# Substitutions in a nanobody against a papain fold toxin domain

The target was a papain fold toxin domain-containing protein from Flavobacteriales.

Target sequence: MKGEILTLRSETDYIWSNTFNQTITKNSEHVAVKVGNIVYDNLFPKWIEYSKWLMDLEVGRYPVPMPTITPF

Starting nanobody, numbered sequentially along the chain: QVQLVETGGGLVQAGGSLRLSCAASGNNSSLNYMGWYRQAPGKQRELVAAIWKRRRAYYADSVQGRFTISRDNAKNAVYLQMNSLTPEDTAVYFCNADNYPDYPSYDYDEYWGQGTQVTVSS

Co-folded model of the target and the binder:
């Protein structure tokens, strides 16, 4: 199964989650796996659609740039 | 199971306003995420606005400042006030909801409405 590792690196110490209404990291980094349009992330017990994942974690909006993508 | 029913679509002149409503029916009081997507002919479905149970709102850049999302948690209803409409806003608008759990996690369920047409004439 082909996939991509998504690595978020906040320009501050923090990444916020809209679902949990709180920060989810204090060390700037969060990692998830994307297969097709589906993201597997320990925060979300099953899976989350990629666009909802981006929206939840405010990805692509300061302070969280778009992810670094590493194919595997 | 949850059913989402959209209302409020229609035809409007550019510069006008519409208010969309979406009510969730069924036995589910745990909806966390509610939102609106739209799809124009020949284009991919795109996010318009979203709101979480704690009322944090998120807007696509193209609608920021013109559209306002709100929700009534007691009714499991979400609303989209659309102002300053342009022909580029013409699309079928879909209500979407899921039960994204608070931490720790519950089972994930996602629901979509059948859509309501919004047409903005120039």
């Amino acid at each position: 199964m082909k996939g991509e590792i998504l690595t978020l690196r906040s320009e501050t110490d923090y990444i916020w989650s809209n679902t949990f209404n709180q920060t989810i990291t204090k060390n700037s980094e969060h990692v998830a796996v994307k297969v097709g349009n589906i993201v597997y992330d320990n925060l979300f017990p099953k899976w989350i659609e990629y666009s909802k994942w981006l929206m939840d974690l405010e990805v692509g909006r300061y302070p969280v740039p778009m992810p670094t993508i590493t194919p595997f | 199971q949850v059913q989402l029913v959209e209302t409020g679509g229609g035809l409007v002149q550019a510069g006008g306003s519409l208010r969309l409503s979406c009510a969730a029916s069924g036995n589910n009081s745990s909806l966390n995420y509610m939102g609106w997507y739209r799809q124009a002919p020949g284009k991919q479905r795109e996010l318009v606005a979203a709101i979480w149970k704690r009322r944090r709102a998120y807007y696509a850049d193209s609608v920021q400042g013109r559209f306002t999302i709100s929700r009534d948690n007691a009714k499991n209803a979400v609303y989209l006030q659309m102002n300053s409409l342009t022909p580029e806003d013409t699309a079928v608008y879909f209500c979407n909801a899921d039960n994204y759990p608070d931490y720790p996690s519950y089972d994930y369920d996602e629901y979509w409405g059948q859509g309501t047409q919004v047409t903005v004439s120039s």

All structures and effects on binding were computed, not measured.

## Round 1: A50Y+W52S+Y108L

There was reason to expect much weaker binding from A50Y+W52S+Y108L. In the starting binder, A50 and W52 lay against target M55, W52 also touched target N18 and hydrogen-bonded to T19, and Y108 rested on target K46. The variant could not be placed reliably. Crowding at position 50 or the loss of either aromatic ring could have been responsible.

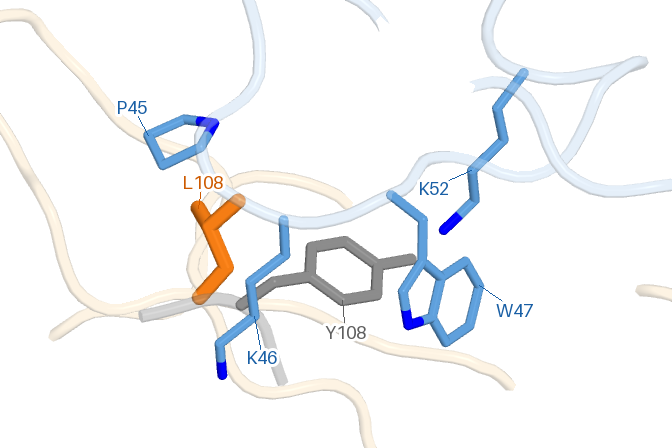
Y108L beside target P45, K46, W47 and K52, with the old side chain gray, the new one orange and the target's residues blue. Each close-up shows one of several predicted models, with close polar atoms joined by dashes; the discussion ignores those that don't recur across predictions.

## Round 2: Y106I

The prediction placed Y106I level with the starting design, which was kept. This CDR3 tyrosine only grazed target P45 and isoleucine made no lasting contact, so there was apparently little to lose.

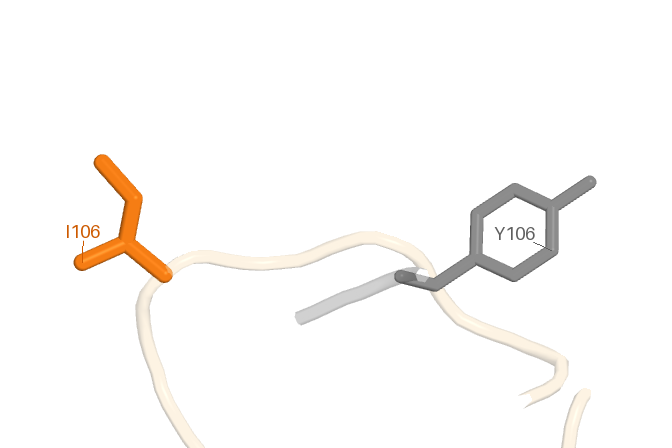
Y106I, with the old binder laid onto the new pose and no target residue near enough to draw.

## Round 3: Y33L+W52F+P104D

Y33L+W52F+P104D amounted to a neutral change in predicted binding and was set aside. In CDR1, L33 kept target K52 but lost M55. In CDR2, F52 lacked the indole NH and gave up the hydrogen bond to target T19, while packing against target N18, M55 and D56. Binder N32 picked up a bond to T19, perhaps compensating. Position 104 stayed off the target.

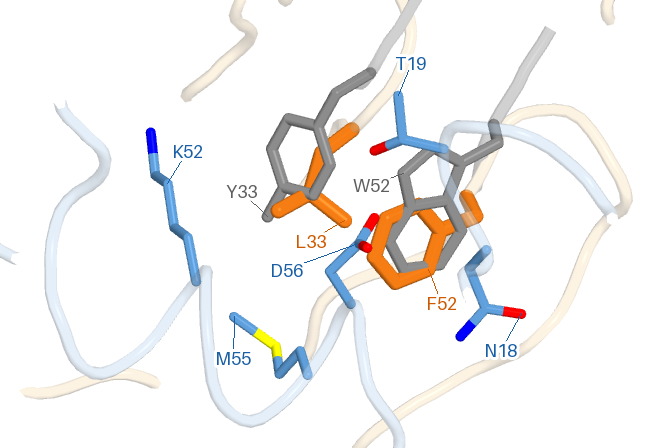
W52F and Y33L among target N18, T19, K52, M55 and D56.

## Round 4: Y103M

Y103M was expected to make binding neither stronger nor weaker, and was not kept. A glancing contact with target F20 became an equally faint one with target K46, suggesting that this CDR3 side chain contributed little in this design.

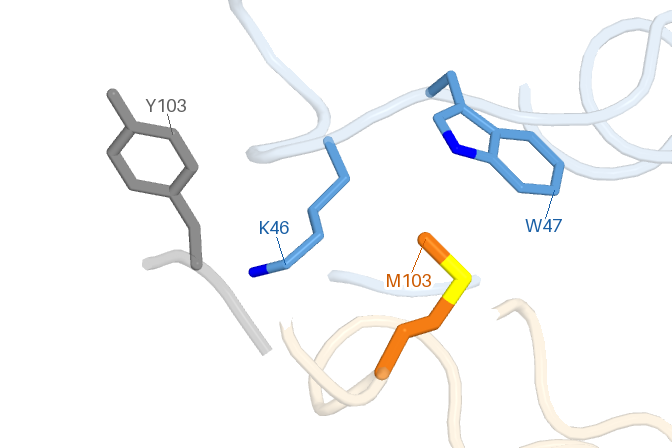
Y103M near target K46 and W47, with the old binder laid onto the new pose.

## Round 5: Y33A+S105D

Modelling put Y33A+S105D on a par with the starting design, which stayed. Alanine lost the ring's packing against target K52 and M55, and D105 lost a light touch on target P45. Binder N32 again gained a hydrogen bond to target T19, which may have offset the cost.

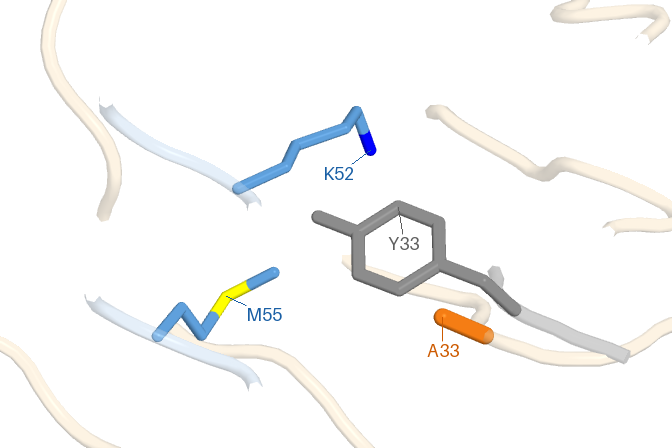
Y33A beside target K52 and M55.

## Round 6: N32S+D102K+Y108K

The computed verdict on N32S+D102K+Y108K was a large setback, with no dependable pose. Binder N32 and D102 had only brushed target T19 and F20, respectively, whereas Y108 had lain against target K46. Putting a lysine beside that lysine plausibly traded packing for repulsion, though the other substitutions could have contributed.

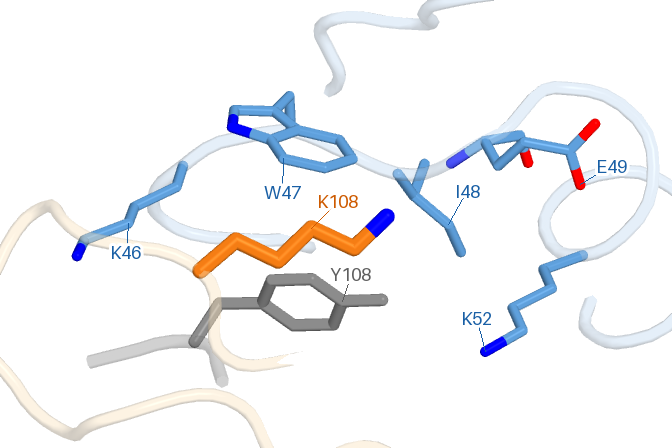
Y108K laid onto the earlier design's pose, near target K46, W47, I48, E49 and K52.

## Round 7: Y58M

Y58M was predicted to strengthen binding greatly and gave the best design so far. The CDR2 methionine met the same target residues as the tyrosine: M55, E58 and R61. Elsewhere, framework Y37 gained a hydrogen bond to target E49, and framework L47 reached target S51 and K52. Binder Y33 and A50 left target M55, and binder Y59 lost its backbone bond to target R61. A slimmer, flexible side chain may have let the nanobody settle more favorably.

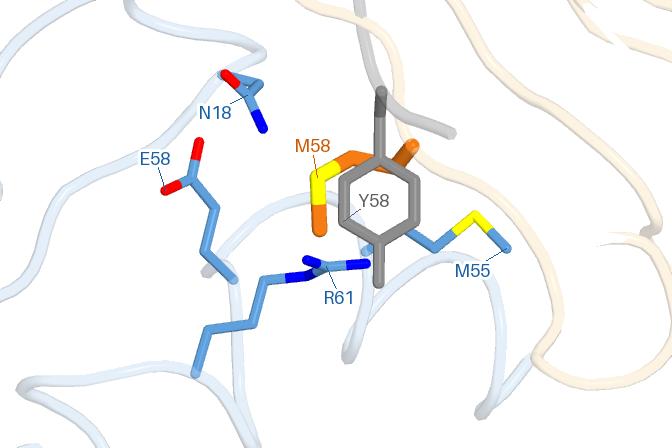
Y58M among target N18, M55, E58 and R61.

## Round 8: Y33L+R54G+Y100F

The calculation placed Y33L+R54G+Y100F far below the best design so far. Binder Y33 had contacted target K52, R54 target N21, and Y100 target F44 and P45. All three side chains were trimmed at once, and with no trustworthy pose the damage could not be traced to any one.

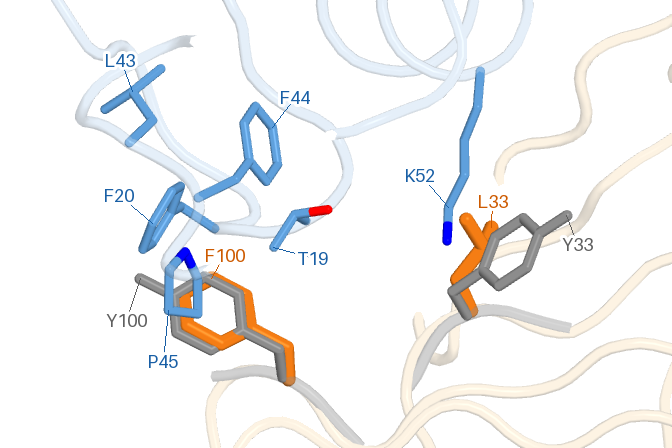
Y100F and Y33L laid onto the earlier design's pose, near target T19, F20, F44, P45 and K52.

## Round 9: W52F

W52F alone was a large predicted setback. The tryptophan had covered target N18, M55 and D56 and hydrogen-bonded to target T19, while the variant found no convincing placement. This design seemed to depend on the larger ring, its hydrogen bond, or both, although phenylalanine had been tolerated in round 3.

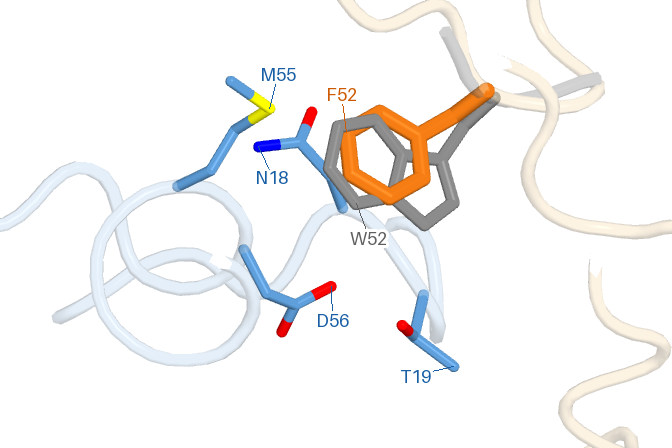
W52F beside target N18, T19, M55 and D56.

## Round 10: R54N+P101G

There was reason to expect stronger binding from R54N+P101G, and both joined Y58M in the best design so far. N54 kept the arginine's packing against target N21 and added a hydrogen bond, a natural pairing of two amides. G101 only skimmed target T19 and F20, where proline had packed, but may have let CDR3 relax. Neither substitution was tested alone.

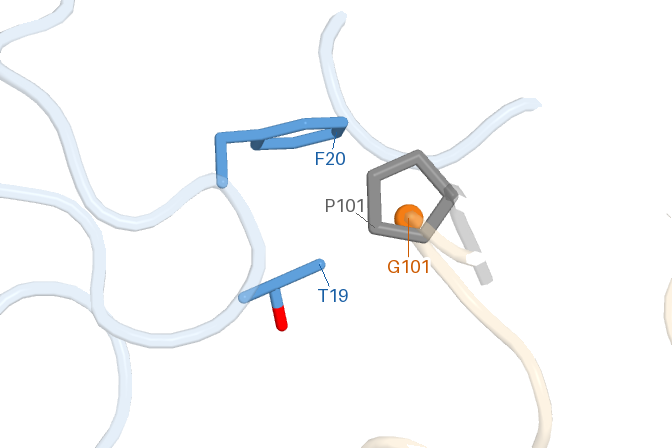
P101G next to target T19 and F20.

## Round 11: Y33H+D98E

Modelling ranked Y33H+D98E below the best design so far. H33 stayed against target K52 and added hydrogen bonds to it and to target T19. E98 kept the salt bridge to target K52 and added one to K46. But the pose shifted: binder L47 left target S51 and M55, and N54 lost its bond to target N21. The new polar contacts apparently did not repay those losses.

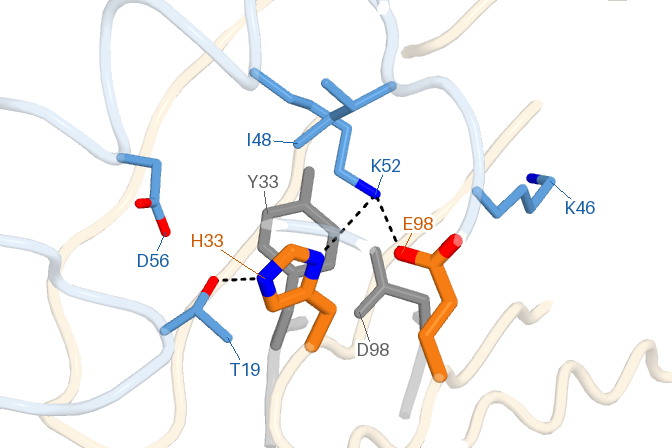
Y33H and D98E among target T19, K46, I48, K52 and D56.

## Round 12: Y33L+D107G+Y108S

For Y33L+D107G+Y108S, the prediction was a severe setback. L33 still met target K52, and G107 came faintly against target K46 and W47. S108 touched target W47 where the tyrosine had lain on K46. The binder moved, losing its framework contacts with target E49 and S51. Removing the broad ring at 108 was a plausible cause, though not an isolated one.

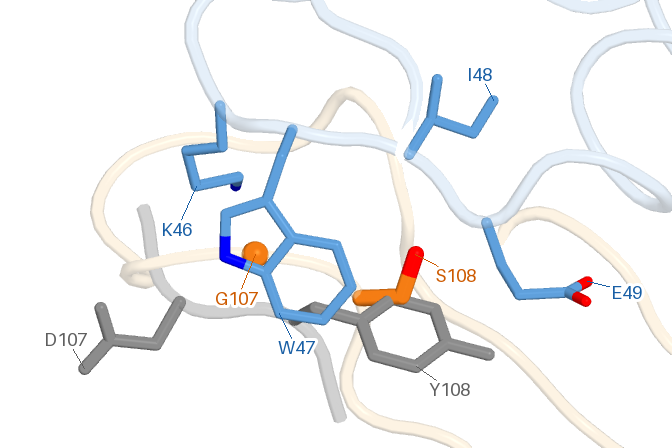
Y108S and D107G near target K46, W47, I48 and E49, with the old binder laid onto the new pose.

## Round 13: Y33L+W52F+P104D

Y33L+W52F+P104D was expected to strengthen binding, and all three were carried forward. L33 reached target M55 as well as K52, giving the methionine another nonpolar neighbor. F52 kept the packing against target N18, M55 and D56 but lost the bond to T19. Binder N32 exchanged its bond to the backbone of target T19 for one to the side chain, and N54 gained a bond to the backbone of target N18. D104 made no stable contact.

The same trio had been neutral in round 3, so its value apparently depended on the intervening substitutions at 54, 58 and 101.

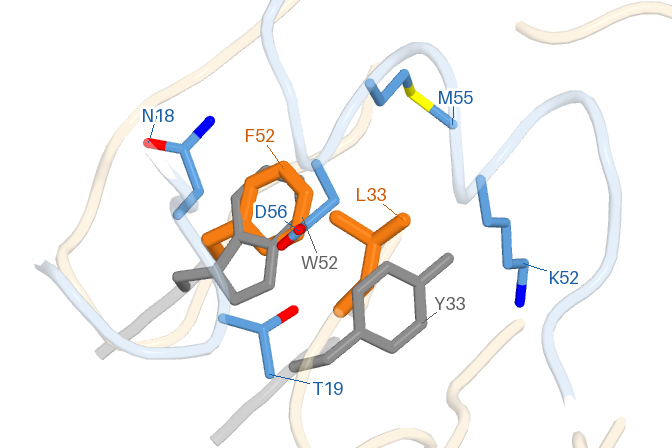
W52F and Y33L against target N18, T19, K52, M55 and D56.

## Round 14: L31F+M58Y+Y103G

The prediction put L31F+M58Y+Y103G far below the best design so far. Position 31 stayed clear of the target. The restored Y58 hydrogen-bonded to target E58 and the backbone of M55, but lacked methionine's contact with target R61. Y103 had by now settled against target F20 and P45 and bonded to the backbone of target L43, and glycine erased all of that. Both the reversal at 58 and the missing ring probably hurt.

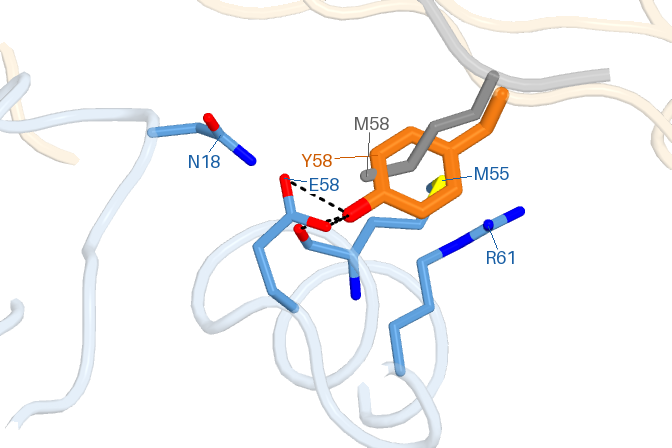
M58Y among target N18, M55, E58 and R61.

## Round 15: Y103Q+Y108K

Y103Q+Y108K came out as a computed setback. Q103 retained only target P45. Y108 had spread over target P45, K46 and W47 and bonded to the W47 backbone, whereas lysine scarcely reached K46. Binder Y100 gained hydrogen bonds to target T19 and D56 but left W47 and K52. Flexible polar side chains seemed poor replacements for flat rings here.

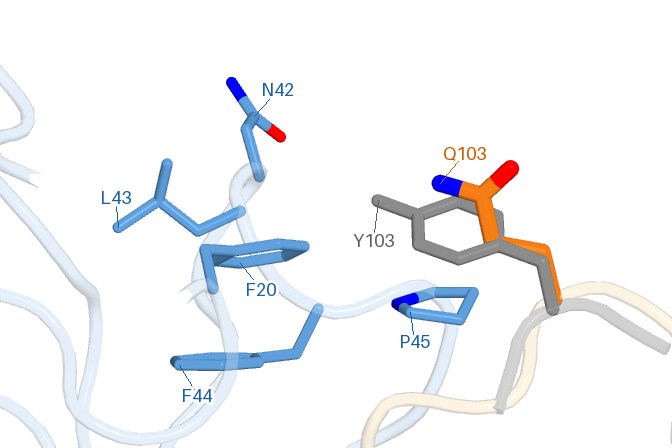
Y103Q beside target F20, N42, L43, F44 and P45.

## Round 16: D98V+G101R+Y108S

Much weaker binding was expected from D98V+G101R+Y108S. V98 still touched target K52 but could not form the salt bridge, and binder N96 lost its hydrogen bond to that lysine. S108 held none of the tyrosine's contacts. R101 packed against target T19 and F20, apparently too little to compensate.

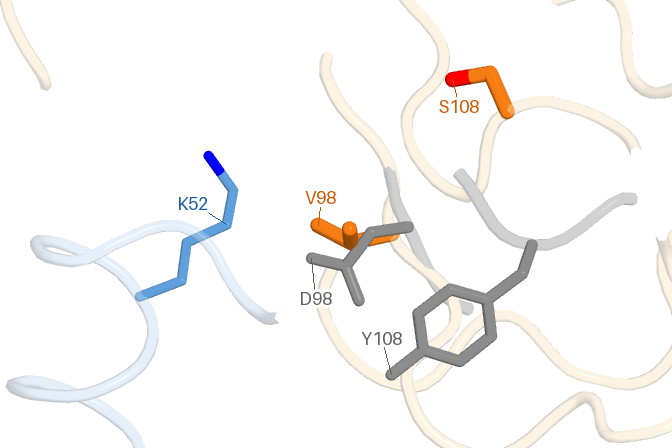
Y108S and D98V with target K52, the old binder laid onto the new pose.

## The final design: Y33L+W52F+R54N+Y58M+P101G+P104D

The best design overall came from round 13. Its interface was modelled with confidence, and its predicted binding was far better than that of the start.

Final sequence: QVQLVETGGGLVQAGGSLRLSCAASGNNSSLNLMGWYRQAPGKQRELVAAIFKNRRAMYADSVQGRFTISRDNAKNAVYLQMNSLTPEDTAVYFCNADNYGDYDSYDYDEYWGQGTQVTVSS

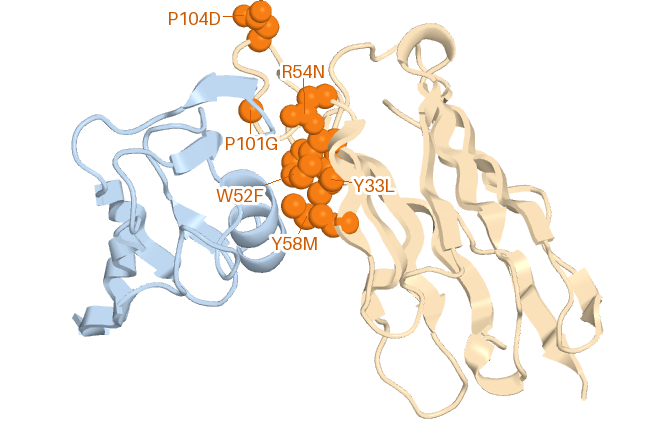
The whole final complex, with the target pale blue, the binder pale orange and the side chains that differ from the start as orange spheres.

## What this target wants from a binder

The predictions favored nonpolar side chains around target M55, supplied by binder L33, L47, F52 and M58. Methionine in place of tyrosine at 58 was the only gain traced to a single substitution. Position 52 appeared to need an aromatic ring, with phenylalanine succeeding only alongside Y33L+P104D.

They also favored short polar partners: binder N32 for target T19, N54 for target N18 and N21, and N96 with acidic D98 for target K52, which binder E110 bridged as well.

Along target F44 to I48, the favored design laid three CDR3 tyrosines, Y100, Y103 and Y108. Every variant replacing Y108 fared worse, though each carried other substitutions, and Y103 seemed to matter only once it was seated against the target.

The predictions argued against stripping those rings, removing the charge at 98, or adding polar contacts at the cost of existing packing.